# Shaping a minibinder for an Actinoplanes Panacea domain protein

The target is an antitoxin SocA-like Panacea domain-containing protein from Actinoplanes, and the sequence here may represent just one domain. The binding site is a mostly helical surface that mixes glycines and aromatic rings with several arginines.

Target sequence: MTTTANSVIKAIESRRPDQTGTRLNLLLFLCQGHFLAGTGAPLFAEPIYATPAGVHIDADPDEPAADMNNRQLGFVGYTLHRYADMTDADLLSLVQVSSAWQLAARAEDDPRIEWAWLTDWFRRPAERHGKPTAEETADFAARRKARTGG

The starting binder, 68 residues long: RLSPEEIYEKALELDPKPDEASFSYLKELYEEVEERISESDDEEAEEFSVLAVDIDYLLLDMWDKLNQ

Predicted complex (target, then binder):
Amino acid sequence: MTTTANSVIKAIESRRPDQTGTRLNLLLFLCQGHFLAGTGAPLFAEPIYATPAGVHIDADPDEPAADMNNRQLGFVGYTLHRYADMTDADLLSLVQVSSAWQLAARAEDDPRIEWAWLTDWFRRPAERHGKPTAEETADFAARRKARTGG
Amino acid sequence: RLSPEEIYEKALELDPKPDEASFSYLKELYEEVEERISESDDEEAEEFSVLAVDIDYLLLDMWDKLNQ
Repeated sequence: MTTTANSVIKAIESRRPDQTGTRLNLLLFLCQGHFLAGTGAPLFAEPIYATPAGVHIDADPDEPAADMNNRQLGFVGYTLHRYADMTDADLLSLVQVSSAWQLAARAEDDPRIEWAWLTDWFRRPAERHGKPTAEETADFAARRKARTGG
Repeated sequence: RLSPEEIYEKALELDPKPDEASFSYLKELYEEVEERISESDDEEAEEFSVLAVDIDYLLLDMWDKLNQ
């Protein structure tokens, strides 16, 4: 059940028209990471490359957007609820602290982010819930609040 | 019928109790969320689809705890 990067972009734009520009690529990275962590399969097949400004994905804007199923759209919605209100700087920092990005960024000639690296990073408990401190982890309500971004 | 938030609150009550009964009940909540998706208009279906992701992550967490 793999869609295309352009289909995901269209789904994001439809739900949050304010999400434009280079931050779309950061949201694609996050959405792909969570989809890999949750399902074991990629949401889209286009490679993600680490760049100094964040990431690059070669989405084809002329490709017709495919229908996406409820699970795929659920992850788009989850990603928007969690990340869409962060500043560009915070979003970029979140992406670049990941080992997935850092491993790719060291490869000067092919900075492709491997799906296994995304899967491993986003399956960490801290990434599944937005990492609370040890003190915050003891409080069930604090974990829920941090995850909803509310 | 429970709201998405009420279902999520029930799911969160199970997270500190990693046993087979809690895991089974968490799977039942997931199944209920999938049924709500199929019954709902587009707006509600999306709300429940986001909740389904949330419960997927709680299931993964509990699975990890049960196998630690």

Nothing here is measured: the structures and the effects on binding are all computed predictions.

In the starting model, the binder's third helix makes most of the contacts. Each candidate adds one or more substitutions to the baseline, the best design so far, and is compared with it.

## Glu13Thr, Asp56Glu and Tyr57Lys

When it comes to Glu13Thr, Asp56Glu and Tyr57Lys, predicted binding gets worse. In the baseline, binder Tyr57 hydrogen-bonds to target His34 and rests against Tyr78 and Arg128. Binder Asp56 forms a salt bridge with target Arg71, while Glu13 has no steady partner.

The candidate cannot be placed reliably. Trading an aromatic ring for a positive charge beside an arginine is a plausible cause, though the substitutions cannot be separated.

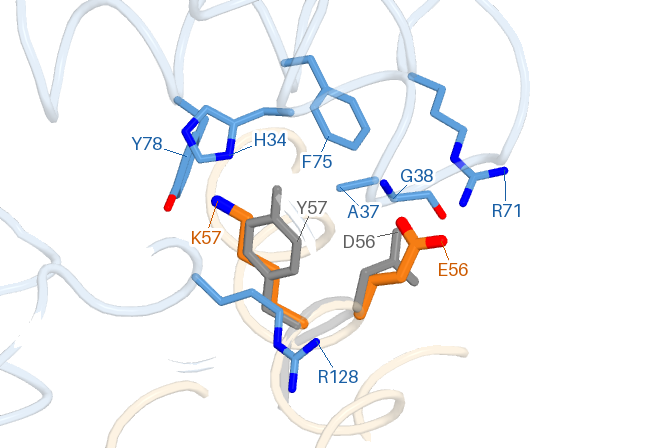
Tyr57Lys and Asp56Glu overlaid on the baseline pose near target His34, Arg71, Tyr78 and Arg128, with old side chains gray, new ones orange and target residues blue. Each close-up shows one of several predicted models, with close polar atoms joined by dashes; the text goes by what most predictions agree on, which may be fewer bonds.

## Glu47Lys and Asp56Thr

All told, the Glu47Lys and Asp56Thr candidate is predicted to bind more strongly. Binder position 56 gives up its salt bridge to target Arg71, and the threonine settles against Gly38. Position 47, also in the third helix, has no steady contact either way.

The binder shifts, losing contacts with target His81, His129 and Arg144. Neither substitution can take sole credit, but that salt bridge appears dispensable. Both enter the baseline.

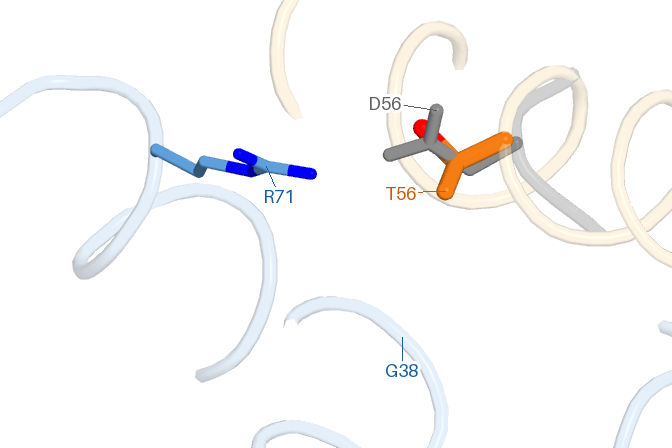
Asp56Thr beside target Gly38 and Arg71.

## Tyr57Ser, Leu58Ile and Asp61Asn

The binder is changed by Tyr57Ser, Leu58Ile and Asp61Asn. What follows is a large predicted loss of binding, with no dependable model of the complex. Serine probably cannot fill the tyrosine's place among target His34, Tyr78 and Arg128, and asparagine lacks the charge that binder Asp61 offers Arg128. Binder Leu58 has no steady contact to lose.

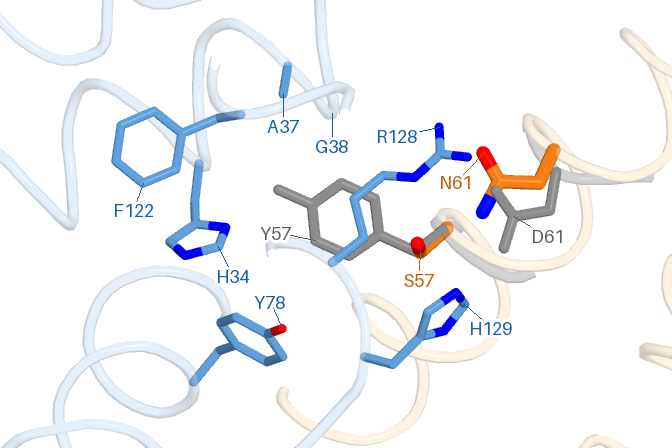
Tyr57Ser and Asp61Asn overlaid on the baseline pose near target His34, Tyr78, Arg128 and His129.

## Leu2Met, Val50Ile and Leu60Met

With Leu2Met, Val50Ile and Leu60Met, predicted binding gets much better. Binder Ile50, a carbon larger than valine, keeps target Gly77 and Tyr78 and also reaches Gly74 and His81. Where binder Leu60 only grazes the surface, Met60 lies against target Arg123 and Arg128, perhaps because its flexible chain can follow their hydrocarbon stems.

Binder position 2 sits in a loop with no steady contact, and Thr56 loses touch with target Gly38. All three substitutions are carried forward.

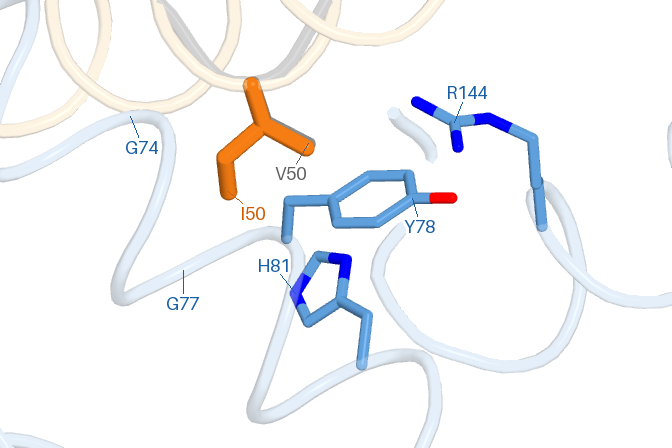
Val50Ile near target Gly74, Gly77, Tyr78 and His81, with the old binder overlaid on the new pose.

## Glu5Arg and Ile50Phe

Overall, the Glu5Arg and Ile50Phe candidate is expected to bind far more weakly. Binder Phe50 still meets target Gly77, Tyr78 and His81, but it loses Gly74 and the pose shifts. The ring may be too bulky to sit as isoleucine does. Binder position 5 makes no steady contact, although its charge reversal could also matter.

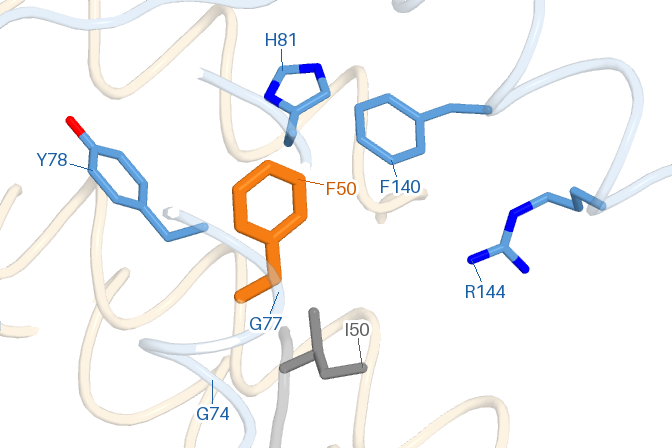
Ile50Phe among target Gly74, Gly77, Tyr78 and His81.

## Ile37Ala

The second helix is changed by Ile37Ala, and what follows is stronger predicted binding. Binder Ile37 leans on target Asn70, whereas Ala37 hydrogen-bonds to it through the backbone. A smaller side chain probably lets the main chain approach this polar residue. Binder Thr56 also regains target Gly38, and Ala37 joins the baseline.

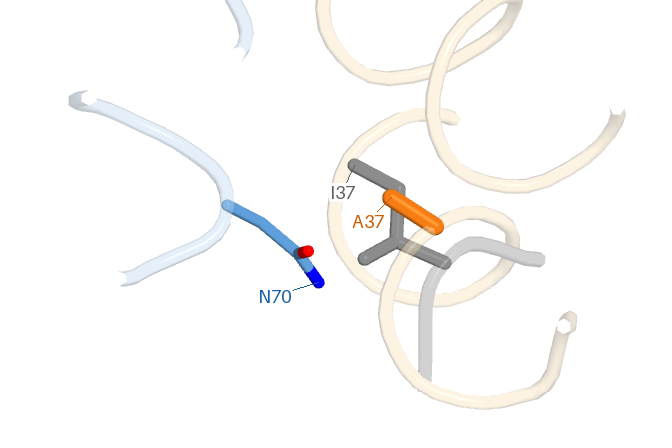
Ile37Ala next to target Asn70.

## Lys17Glu and Glu34Leu

Now, when it comes to Lys17Glu and Glu34Leu, modelled binding gets much worse. Binder Glu34, in the second helix, brushes target Arg71, and leucine loses that touch. Binder Asp61 also stops resting against target His129, while loop position 17 has no steady partner in either form. These small changes do not readily explain so large a drop.

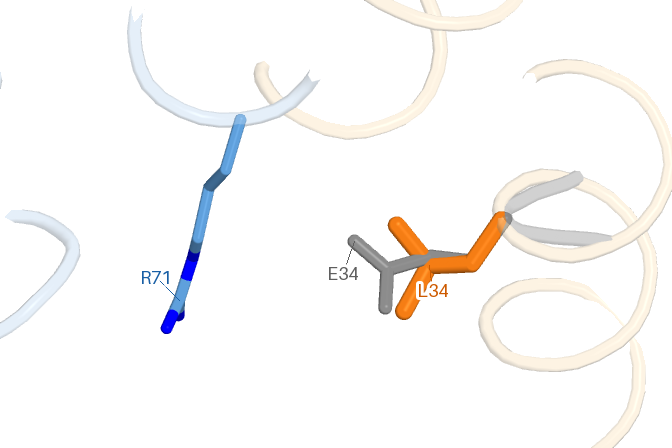
Glu34Leu near target Arg71.

## Glu6Gln and Val53Trp

All told, the Glu6Gln and Val53Trp candidate is predicted to bind far more weakly, and its position on the target is uncertain. In the baseline, binder Val53 nestles against target Gly74, Phe75 and Tyr78, while binder Glu6 has no regular contact. Glycine lets a neighboring helix come very close, so there is probably no room for tryptophan.

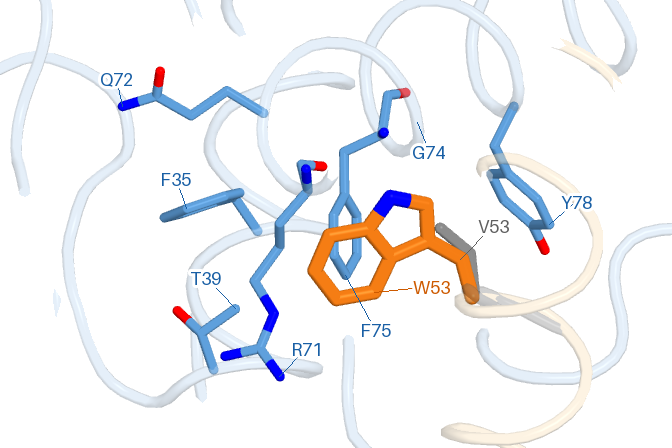
Val53Trp overlaid on the baseline pose against target Gly74, Phe75 and Tyr78.

## Glu34Leu

The binder is changed by Glu34Leu alone, and predicted binding is impaired. The light contact with target Arg71 disappears, as does the hydrogen bond from binder Tyr30 to that arginine. Binder Met60 also exchanges target Arg123 for Gly38.

Glutamate may help hold Arg71 in position through charge attraction. The drop is smaller than when Lys17Glu accompanies it, suggesting that the loop substitution adds a cost in that pairing.

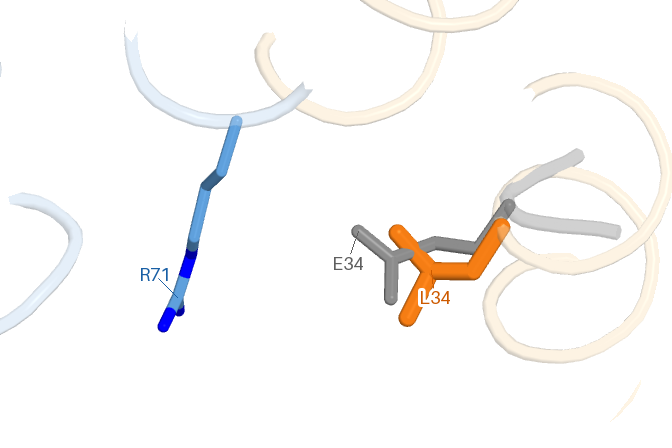
Glu34Leu and target Arg71.

## Met60Leu

As for Met60Leu, which restores the original residue, predicted binding gets worse. Leucine gives up target Arg123 and Arg128 and only skims target Ala37. Nearby, binder Asp61 loses target His129, and binder Asp64 loses its salt bridge to Arg128. This reversal isolates a benefit of methionine, which seems to steady the polar contacts around it.

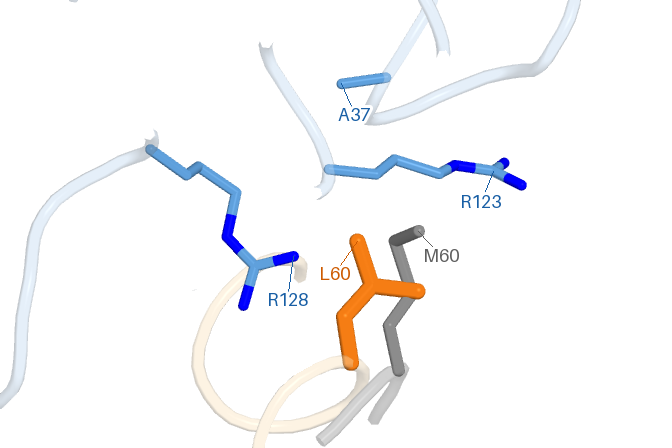
Met60Leu with target Ala37, Arg123 and Arg128.

## Phe23Tyr, Glu34Leu and Ser49Gln

Taken together, Phe23Tyr, Glu34Leu and Ser49Gln leave predicted binding about the same. Binder Ser49 hydrogen-bonds to the backbone of target Asn70, while the longer glutamine bonds to Arg15 and Asn70 and touches Leu73. Binder Ser38 gains a hydrogen bond to Asn70 as binder Ala37 loses its own.

Binder Leu34 only grazes Asn70, and position 23 makes no steady contact. The new interactions may offset the cost of Glu34Leu, but the baseline stays unchanged.

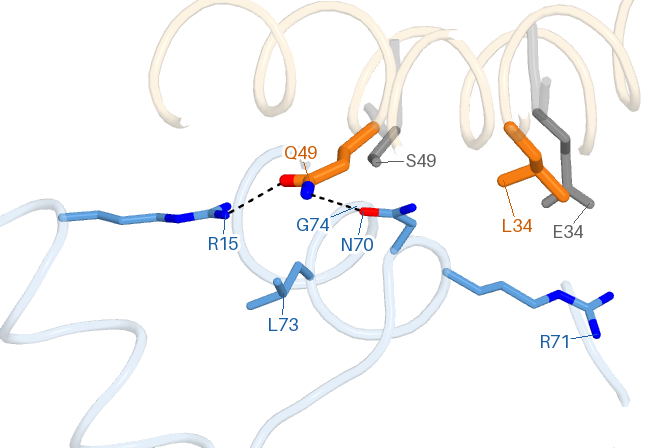
Ser49Gln and Glu34Leu near target Arg15, Asn70, Arg71 and Leu73.

## Glu46Arg

The third helix is changed by Glu46Arg. What follows is a severe fall in predicted binding. Binder Glu46 lies along target Arg15 and forms a salt bridge with it. The candidate has no trustworthy pose, but an arginine here would be expected to turn that attraction into repulsion.

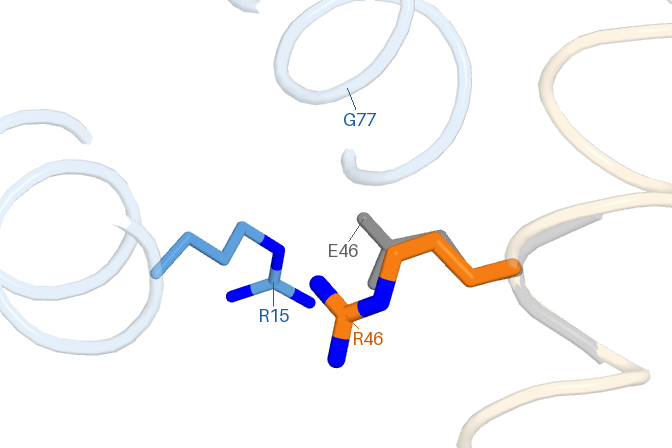
Glu46Arg overlaid on the baseline pose beside target Arg15 and Gly77.

## Glu46Met

When it comes to Glu46Met, computed binding gets much worse. Methionine still lies against target Arg15 and adds a contact with Leu73, but it cannot form a salt bridge. Hydrophobic contact appears to be a poor replacement for the negative charge.

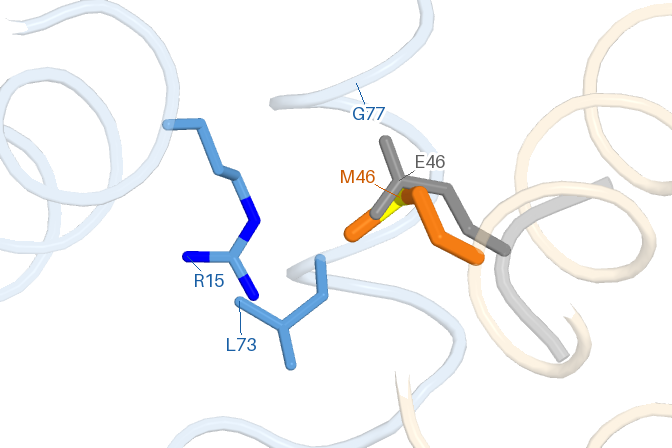
Glu46Met with target Arg15, Leu73 and Gly77.

## Glu34Val and Glu46Asp

All told, the Glu34Val and Glu46Asp candidate is expected to bind far more weakly, and no reliable pose emerges. Aspartate keeps the charge but is a carbon shorter, so it may struggle to reach target Arg15. Valine also removes the acid near target Arg71, so the loss cannot be assigned to reach alone.

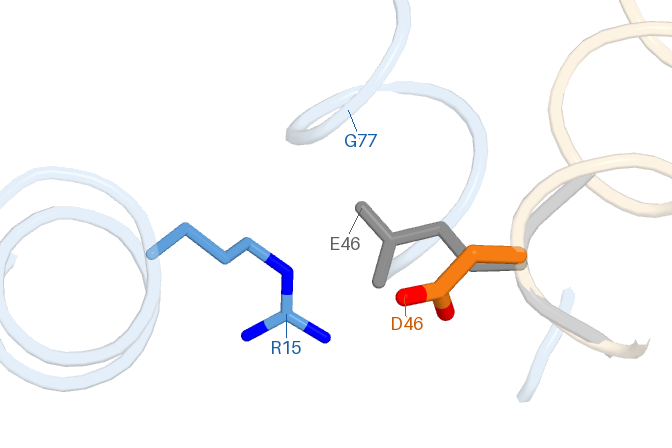
Glu46Asp overlaid on the baseline pose near target Arg15 and Gly77.

## Tyr30Phe, Glu46Lys and Val53Tyr

The binder takes on Tyr30Phe, Glu46Lys and Val53Tyr, and predicted binding is sharply impaired. With no dependable pose, the baseline suggests three possible causes. Phenylalanine lacks the hydroxyl for bonding to target Arg71, lysine puts a positive charge beside target Arg15, and tyrosine may crowd target Gly74, Phe75 and Tyr78.

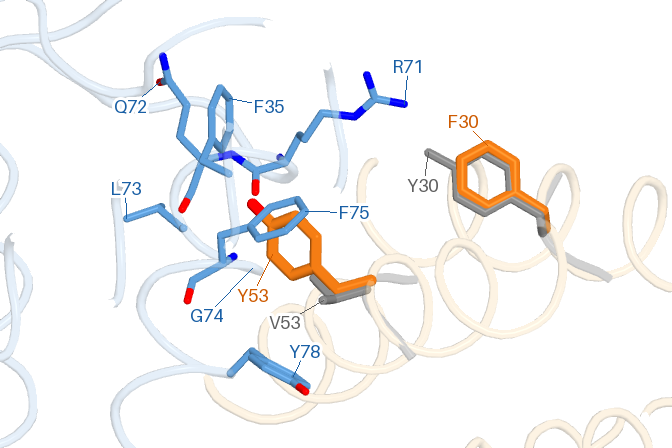
Val53Tyr and Tyr30Phe overlaid on the baseline pose near target Arg71, Gly74, Phe75 and Tyr78.

## Gln68Ala

With Gln68Ala, predicted binding stays about where it was. Neither side chain at the binder's C-terminus engages the target steadily, which fits the outcome. Binder Asp61 no longer rests against target His129, at no evident cost. The substitution is not kept.

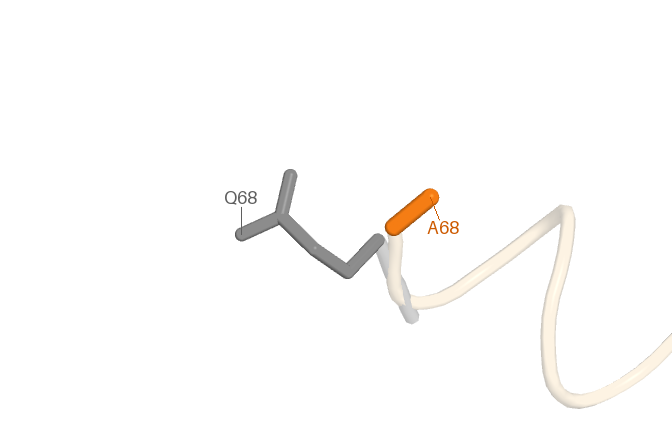
Gln68Ala, with the old binder overlaid on the new pose and no target residue close enough to draw.

## Glu34Leu, Ser38Lys and Asp64Gln

Altogether, the Glu34Leu, Ser38Lys and Asp64Gln candidate is predicted to bind far more weakly. Neutral Gln64 loses the salt bridge to target Arg128, and Leu34 loses the touch on target Arg71. Binder Lys38, like the serine, only brushes target Asn70, but binder Ala37 and Ser49 both lose hydrogen bonds to that residue. The damage may come from loosening both ends of the interface at once.

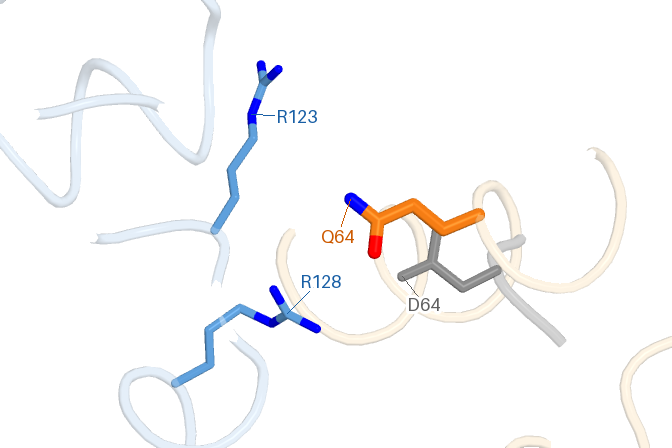
Asp64Gln beside target Arg123 and Arg128.

## Ser49Gln and Tyr57Asn

The binder is changed by Ser49Gln and Tyr57Asn. What follows is weaker predicted binding. Binder Asn57 still touches target Arg128 but gives up Tyr78 and the hydrogen bonds to His34. Binder Gln49 engages target Asn70 and Leu73, this time without bonding to Arg15. Losing the tyrosine is the likelier cause, though it is not tested alone.

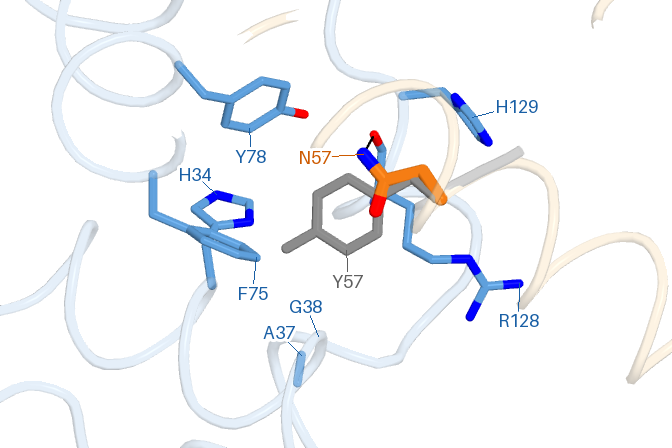
Tyr57Asn among target His34, Tyr78 and Arg128.

## Glu6Lys and Val53Ala

Now, with Glu6Lys and Val53Ala, predicted binding gets much worse, and the binder cannot be placed with confidence. Alanine probably leaves a gap against target Gly74, Phe75 and Tyr78, where valine fits. Binder Glu6 has no steady contact, but an effect of reversing its charge cannot be excluded.

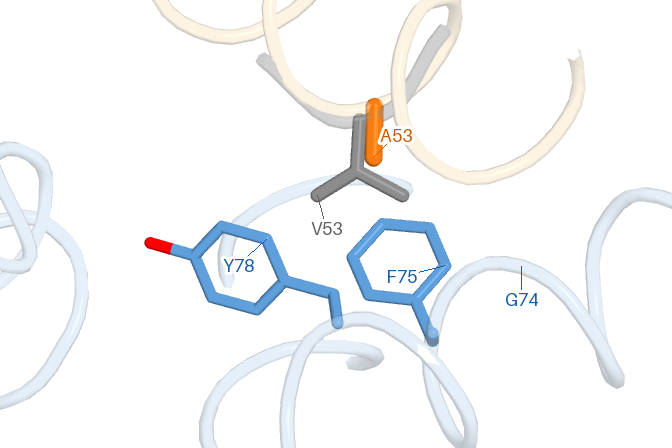
Val53Ala overlaid on the baseline pose against target Gly74, Phe75 and Tyr78.

## The best design

The best design carries Leu2Met, Ile37Ala, Glu47Lys, Val50Ile, Asp56Thr and Leu60Met. It is predicted to bind far better than the starting binder, and its interface is modelled with confidence.

Its sequence: RMSPEEIYEKALELDPKPDEASFSYLKELYEEVEERASESDDEEAEKFSILAVDITYLLMDMWDKLNQ

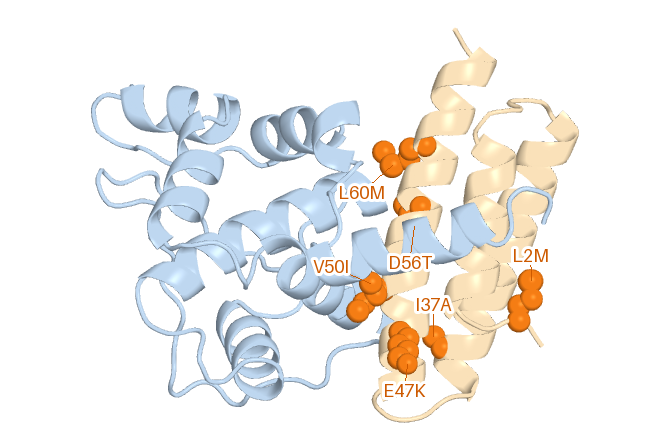
The whole complex, with the target pale blue, the binder pale orange and the side chains that differ from the start as orange spheres.

## What this target wants from a binder

The predictions favor a helix with medium-sized, branched hydrophobic residues at its center: binder Ile50 against target Gly77 and Tyr78, and binder Val53 against Gly74, Phe75 and Tyr78. Candidates with an aromatic ring at either position, or alanine at 53, fare much worse, although each carries other substitutions too.

At the ends of this helix, they favor acids facing arginines. The clearest case is binder Glu46 opposite target Arg15, where charge and possibly length matter. Binder Asp61 and Asp64 pair with target Arg128, and beside them a flexible Met60 is preferred to leucine. Binder Tyr57 supplies both a ring and hydrogen bonds to target His34, and every candidate that replaces it does worse. Position 56 needs no acid, and threonine sits there against target Gly38.

On the binder's second helix, the predictions favor a small Ala37, which joins Ser49 of the third helix in hydrogen-bonding to target Asn70. They also support keeping binder Tyr30 and Glu34 near target Arg71. Above all, they argue against crowding the target's glycines and against neutralizing or reversing the acids that hold Arg15 and Arg128.